Substitutions in a nanobody modelled against a bacterial nucleotidyltransferase domain-containing protein

Target sequence: MNIDELKKRLQPVFKKHNIEKVILFGSFARGEASRRSDIDLILVQNTKLRFLDRYDDVLPSFSRALPEWDVDLLIYTPAELKKISNRHFIRQALKEGKVLYESQ

Starting nanobody (VHH) binder, numbered sequentially along the chain: QVKLQESGGGLVQPGGSLRLSCASSVPDFSRSYMGWYRQAPGKQRELVAGIYFYGLTNYADSVKGRFTISRDDAKNTVFLQMNSLTTEDTAVYYCNAVEIRRSRKYDYWGQGTQVTVSS

Predicted structure:
């Protein structure tokens, strides 16, 4: 799985769930992924759903789009991400991650 | 085995305060959602407060401004500071942990601690 193939498979999921930005991080972003690596994503979603309910919303679509891969998702609204953008992990993910998708 | 152990419950007068603690063995505590739920006799379990990755929090309307959830990642512990207690707060309080990994959501629950607000 390369990054371009990942983008192509996930594009319908991002559009369906009002995802405005996706950041790939972890081993895939560092080029250190193996066949058993999880795909680590930060999703910026425009939603009124409570934090945990967002996962019930999006996880089935990810399982359908990537049946052979496990994904680890961190789903934030734009306002939430702004509140935590200065936290060390989030800063590193935003700095060193790869933007997989961004609506404009 | 994920284990959650609540402590700090007890009897308190209206207007008083209590601090609940939950020690957790969730493997990746700093990336987990932690929460407090409560259940009064004959009622459904309800969310009280949640805290997730990097300290974002949410509260039930009935406790907003009176209760504060916090976490200590070094001690794998989540806390609930309860101030200005009323008899309506009497319930068993449960610690909850949620892991979201490998395209799945995993829930874990503690045994609960009784909080009784009585004059």
């Amino acid at each position: 799985m390369n990054i371009d193939e990942l983008k192509k498979r996930l594009q319908p999921v991002f559009k369906k769930h009002n995802i405005e930005k996706v950041i790939l991080f972890g081993s895939f972003a560092r080029g250190e992924a193996s066949r058993r690596s999880d795909i680590d994503l930060i999703l910026v979603q425009n939603t009124k759903l409570r934090f945990l309910d967002r996962y019930d919303d999006v996880l089935p679509s990810f399982s359908r789009a990537l049946p052979e891969w496990d994904v680890d998702l961190l789903i934030y609204t734009p306002a939430e991400l702004k509140k935590i953008s200065n936290r060390h992990f989030i800063r590193q993910a935003l700095k060193e991650g790869k933007v997989l998708y961004e609506s404009q | 085995q994920v284990k959650l152990q609540e402590s700090g419950g007890g009897l308190v007068q209206p207007g008083g305060s209590l601090r609940l603690s939950c020690a957790s063995s969730v493997p990746d505590f700093s990336r987990s959602y932690m929460g407090w739920y409560r259940q009064a006799p004959g009622k459904q379990r309800e969310l009280v407060a949640g805290i997730y990755f990097y300290g974002l929090t949410n509260y039930a309307d009935s406790v907003k401004g009176r209760f504060t959830i916090s976490r200590d990642d070094a001690k794998n512990t989540v806390f609930l500071q309860m101030n200005s207690l009323t008899t309506e707060d009497t319930a068993v309080y449960y610690c909850n942990a949620v892991e979201i990994r490998r395209s799945r959501k995993y829930d874990y629950w503690g045994q609960g601690t009784q909080v009784t607000v009585s004059s």

All structures and binding outcomes here come from computation, not experiment.

Mutant 1. For this binder, R101Y was predicted to be binding-neutral. Arg101, in CDR3, only grazed the target's Val71 and Asp72, and the tyrosine found no consistent partner, suggesting that this side chain contributed little. The starting design remained the baseline.

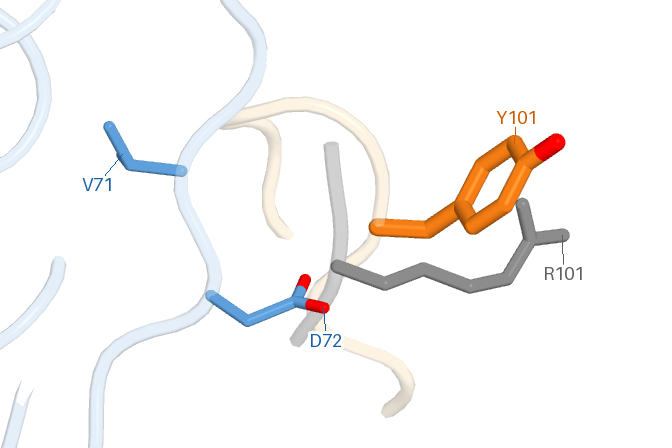
R101Y beside target Val71 and Asp72, with the old side chain in gray, the new one in orange and target residues in blue. Each close-up shows one of several predicted models, with close polar atoms joined by dashes; the text goes by what most predictions agree on, which may be fewer bonds.

Mutant 2. The K105Y variant was predicted to engage the target less strongly than the baseline did. Lys105, in CDR3, had formed a salt bridge with the target's helical Asp56, which uncharged tyrosine cannot do. The mutant could not be placed reliably, but losing that charge pair was a plausible cause. Lysine was kept.

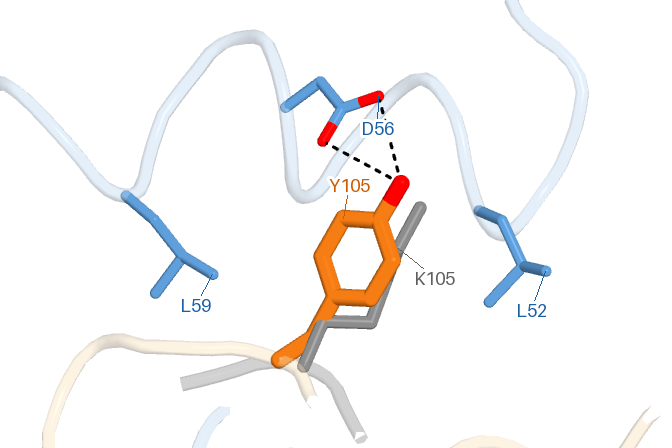
K105Y with target Leu52, Asp56 and Leu59.

Mutant 3. L56S+I100T rendered the modelled binder less sticky toward the target. Leu56, in CDR2, had nestled among target Tyr76, Glu80, Lys83 and Ile84, while Ile100, in CDR3, lay against target Tyr55. No dependable pose emerged. Smaller, polar side chains probably sacrificed hydrophobic burial, though the two effects could not be separated. Neither was retained.

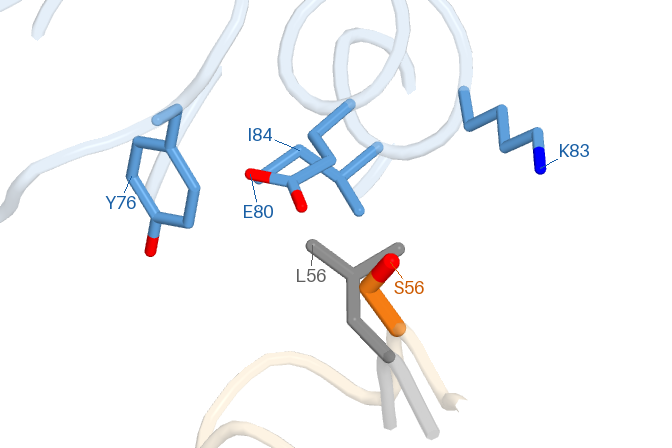
L56S with target Tyr76, Glu80, Lys83 and Ile84.

Mutant 4. The G55F+R101E mutant looked essentially unchanged in predicted binding. In CDR2, Phe55 rested against target Arg87, which glycine had only brushed, while Glu101 made no lasting contact. Hydrogen bonds from binder Tyr54, Arg102 and Ser103 to target Arg87, Asp72 and Val71, respectively, disappeared, perhaps offsetting the added packing. The baseline stood.

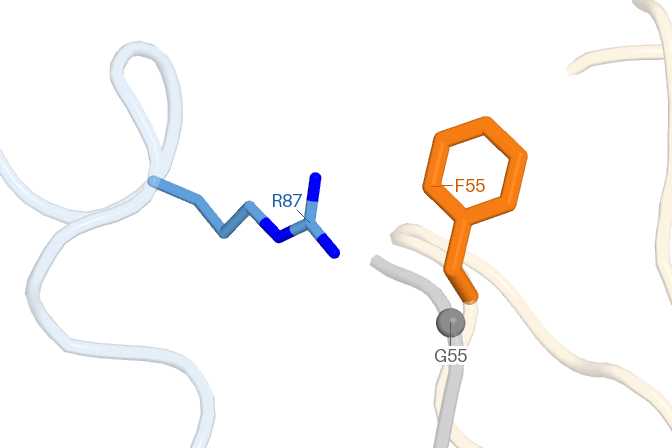
G55F with target Arg87.

Mutant 5. Introduced into this binder, Y52K+V98K was a large setback for predicted binding. Tyr52, in CDR2, had leaned on target Phe51, and Val98, in CDR3, on target Leu52. The mutant's placement was uncertain, but bringing charged lysines to this hydrophobic stretch of helix would likely carry a desolvation cost. Both were discarded.

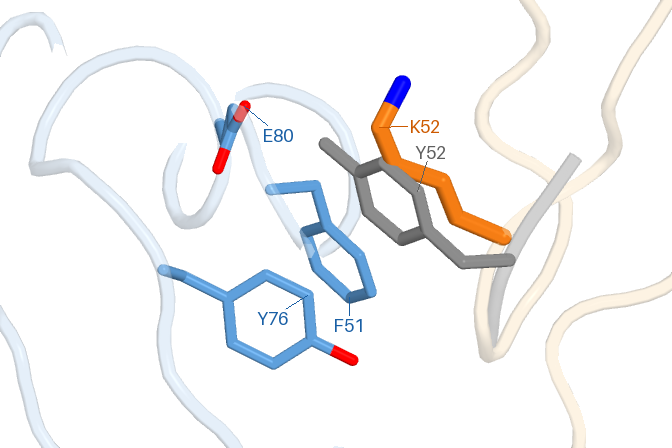
Y52K with target Phe51, Tyr76 and Glu80.

Mutant 6. Y33D+Y54G was judged a heavy loss for predicted binding. Tyr33, in CDR1, had covered target Phe51 and Leu52. Tyr54, in CDR2, had contacted target Arg87, Phe89 and Ile90, with a backbone hydrogen bond to Arg87. No trustworthy pose was obtained. Stripping both rings and setting a carboxylate beside hydrophobic residues may explain the result. The pair was dropped.

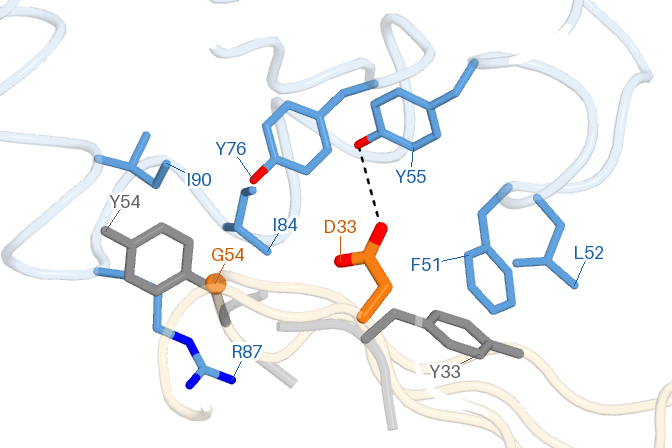
Y33D+Y54G with target residues including Phe51, Leu52, Arg87 and Ile90.

Mutant 7. For this binder, Y54E+S103L was predicted to help binding. Glu54 kept the backbone hydrogen bond to target Arg87 and lay against Ile84 and Ile90. Ser103 had hydrogen-bonded to the backbone of target Val71; leucine instead reached into a hydrophobic patch between helix and strand, formed by Leu59, Phe62, Val71 and Leu73. Binder Arg102 lost its backbone hydrogen bond to target Asp72. Either substitution could have supplied the gain, and together they became the baseline.

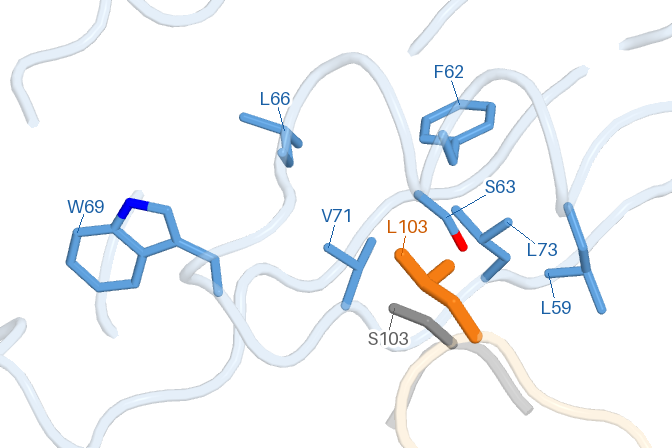
S103L with target residues including Leu59, Phe62, Val71 and Leu73.

Mutant 8. The Y52H+L103P variant was predicted to engage the target far less strongly than the baseline did. His52 touched target Phe51 and Tyr76 but lacked the hydrogen bond to Glu80 that Tyr52 made in this baseline. Pro103 merely skimmed target Leu59 and Ser63, and binder Phe53 and Glu54 parted from target Phe89 and Ile90, respectively. Proline, which constrains the backbone and has no amide hydrogen, probably suited the strand edge poorly. Neither was kept.

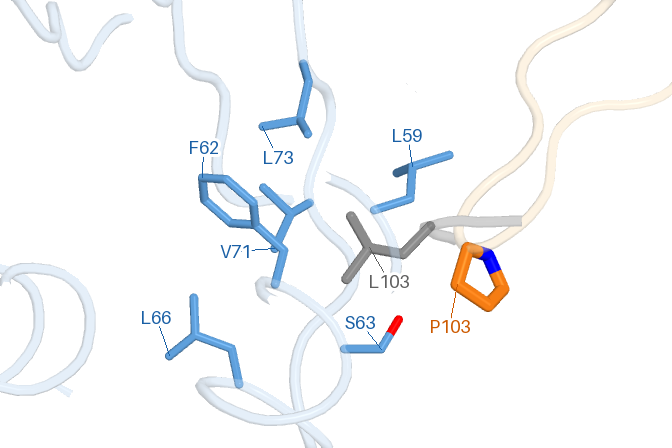
L103P with target residues including Leu59, Phe62, Ser63 and Val71.

Mutant 9. Y52T rendered the modelled binder stickier toward the target. Threonine kept the contact with target Phe51 and gave up the hydrogen bond to Glu80, which was evidently dispensable. Binder Glu54 now met and hydrogen-bonded to target Tyr76, and binder Leu103 paired backbone to backbone with target Val71. The compact side chain may have let the loops settle more favorably. This mutant became the baseline.

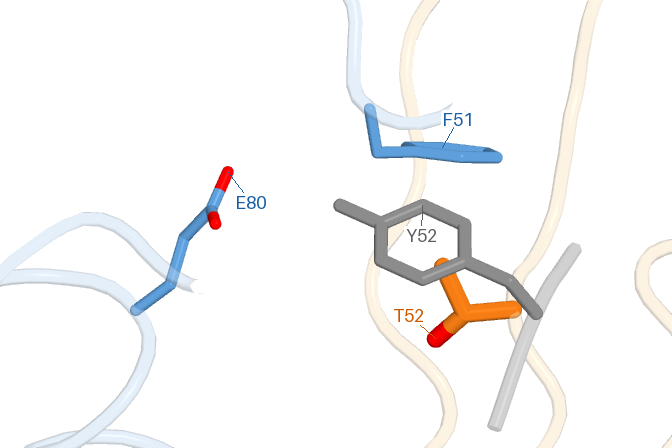
Y52T with target Phe51 and Glu80.

Mutant 10. The R102K+L103V mutant looked like a step backward in predicted binding. Arg102 had formed salt bridges with target Asp38 and Asp70 and backbone hydrogen bonds with Val71 and Asp72; lysine held only Asp70. Val103 lost target Phe62, Leu73 and the backbone pairing with Val71. Arginine's broad guanidinium group may better span the aspartates, although valine could also have been responsible. The baseline was unchanged.

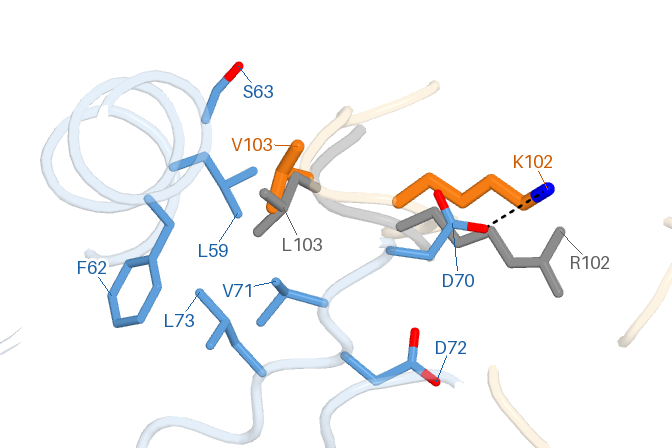
R102K+L103V with target residues including Phe62, Asp70, Val71 and Leu73.

Mutant 11. Introduced into this binder, G50T+L103I was a large setback for predicted binding. Thr50, in CDR2, pressed against target Phe51, which glycine had scarcely reached. Ile103 preserved most of leucine's packing but lost target Leu73 and the backbone bond to Val71. Branching close to the backbone might hinder that pairing, yet these modest changes did not fully explain so large a decline. Both were set aside.

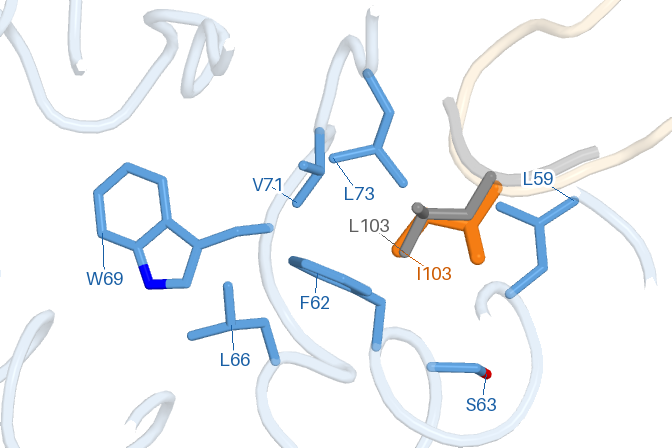
L103I with target residues including Leu59, Phe62, Val71 and Leu73.

Mutant 12. I100V+L103S was judged neutral for predicted binding. Val100 still lay against target Tyr55. Ser103 gave up the hydrophobic patch but kept the backbone pairing with target Val71 and added a side-chain hydrogen bond to that residue's backbone. Hydrogen bonding could apparently stand in for burial here, so leucine alone may not explain the gain in mutant 7. The baseline kept Ile100 and Leu103.

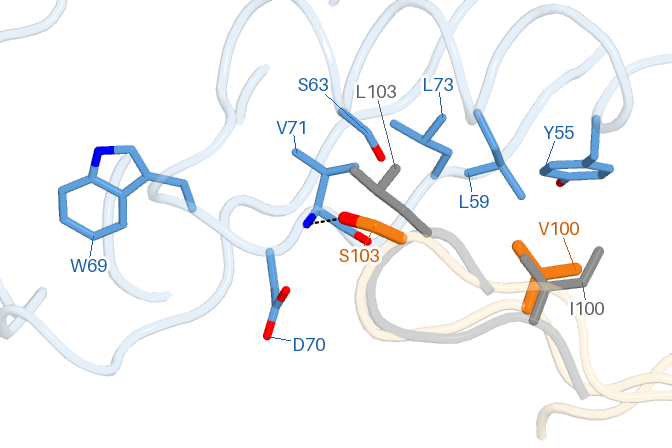
I100V+L103S with target residues including Tyr55, Leu59, Val71 and Leu73.

Mutant 13. For this binder, G55D+N58E was predicted to help binding. Asp55 turned a glancing contact with target Arg87 into a salt bridge. Also in CDR2, Glu58 kept asparagine's contact with target Phe51, extended to Arg50 and hydrogen-bonded to the Phe51 backbone. Acidic side chains plausibly complemented these arginine-bearing target loops, though their separate contributions were unknown. Both entered the baseline.

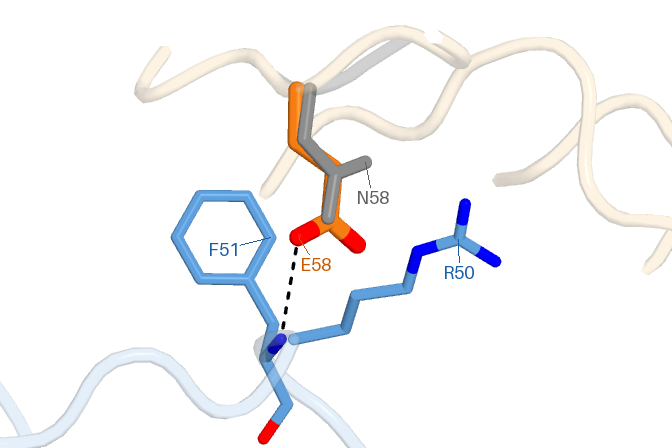
N58E with target Arg50 and Phe51.

Mutant 14. The E54Y+D55E variant was predicted to engage the target far less strongly than the baseline did. The restored Tyr54 reached target Phe89 and Ile90 but forfeited the hydrogen bond to Tyr76. Glu55, despite keeping the charge, no longer formed the salt bridge with target Arg87. Binder Phe53 also left target Phe89, and binder Arg102 lost its backbone pairing with target Val71. Precise placement of the carboxylates therefore seemed to matter. Neither substitution was adopted.

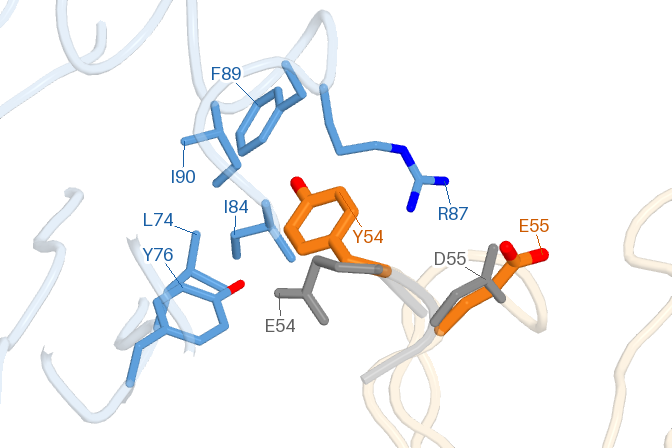
E54Y+D55E with target residues including Tyr76, Ile84, Arg87 and Phe89.

Mutant 15. L103V+K105H rendered the modelled binder less sticky toward the target. Val103 made only faint contact with target Leu59 and Val71, and histidine, largely uncharged at neutral pH, lost the salt bridge to target Asp56. Binder Arg102 also lost its packing against target Asp70 and its backbone bond to Val71. CDR3 appeared to have loosened, consistent with mutants 2 and 10. The baseline stood.

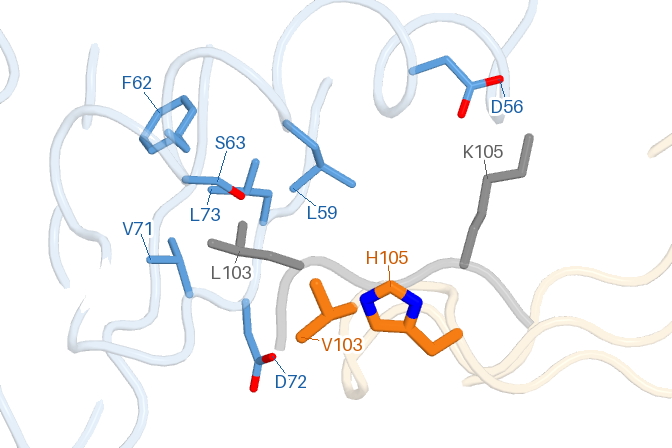
L103V+K105H with target residues including Asp56, Leu59 and Val71.

Mutant 16. The E58I mutant looked like a step backward in predicted binding. Isoleucine still lay against target Arg50 and Phe51 but could not hydrogen-bond to the Phe51 backbone. Binder Leu56 lost contact with Phe51, while binder Tyr33 gained a hydrogen bond to target Tyr55. This single substitution suggested that glutamate's polar end contributed more than packing alone could. Glu58 was kept.

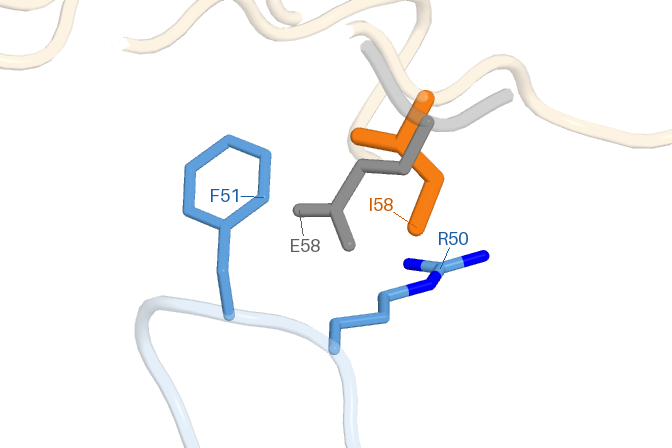
E58I with target Arg50 and Phe51.

Mutant 17. Introduced into this binder, V98I+L103F was a setback for predicted binding. Ile98 touched target Leu52 as valine had. Phe103 contacted target Phe62, Ser63 and Val71 but lost Leu59, Leu73 and the backbone pairing. Binder Arg102 lost its salt bridge to target Asp38 and its backbone bonds to Val71 and Asp72. The bulky ring may have pushed CDR3 off the strand, although its effect was not isolated. Neither was carried forward.

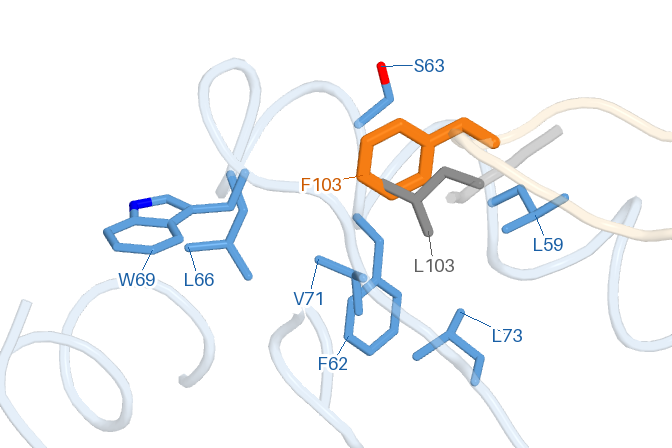
L103F with target residues including Leu59, Phe62, Val71 and Leu73.

The best design was mutant 13, carrying Y52T+Y54E+G55D+N58E+S103L relative to the start. It had a confidently modelled interface and was predicted to bind far better than the starting nanobody.

Final sequence: QVKLQESGGGLVQPGGSLRLSCASSVPDFSRSYMGWYRQAPGKQRELVAGITFEDLTEYADSVKGRFTISRDDAKNTVFLQMNSLTTEDTAVYYCNAVEIRRLRKYDYWGQGTQVTVSS

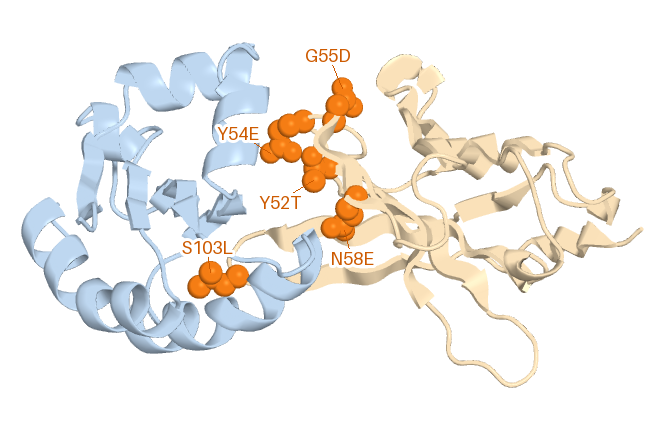
The whole final complex, with the target in pale blue, the binder in pale orange and side chains differing from the start as orange spheres.

Overall, the predictions favored hydrophobic contacts flanked by well-placed charges. Binder Tyr33, a compact Thr52 and Val98 covered target Phe51 and Leu52. Leu56 sat by target Tyr76 and Ile84, and isoleucine or valine at binder position 100 met target Tyr55. In CDR2, the favored acids were Glu54 for target Tyr76, Asp55 for Arg87 and Glu58 for the Phe51 backbone. In CDR3, the predictions favored Arg102 for target Asp38 and Asp70, Lys105 for Asp56, and leucine or serine at position 103, each able to pair with the Val71 backbone. Binder position 101 appeared tolerant.

The predictions disfavored charged or small polar replacements at binder positions 33, 56, 98 and 100, lysine or histidine at 52, loss of the charge at 58 or 105, and proline, valine, isoleucine or phenylalanine at 103. Even the conservative R102K and D55E appeared only in mutants predicted to bind less well. Most of these preferences rested on paired substitutions; among the shifts in predicted binding, only those from Y52T, E58I and K105Y were isolated.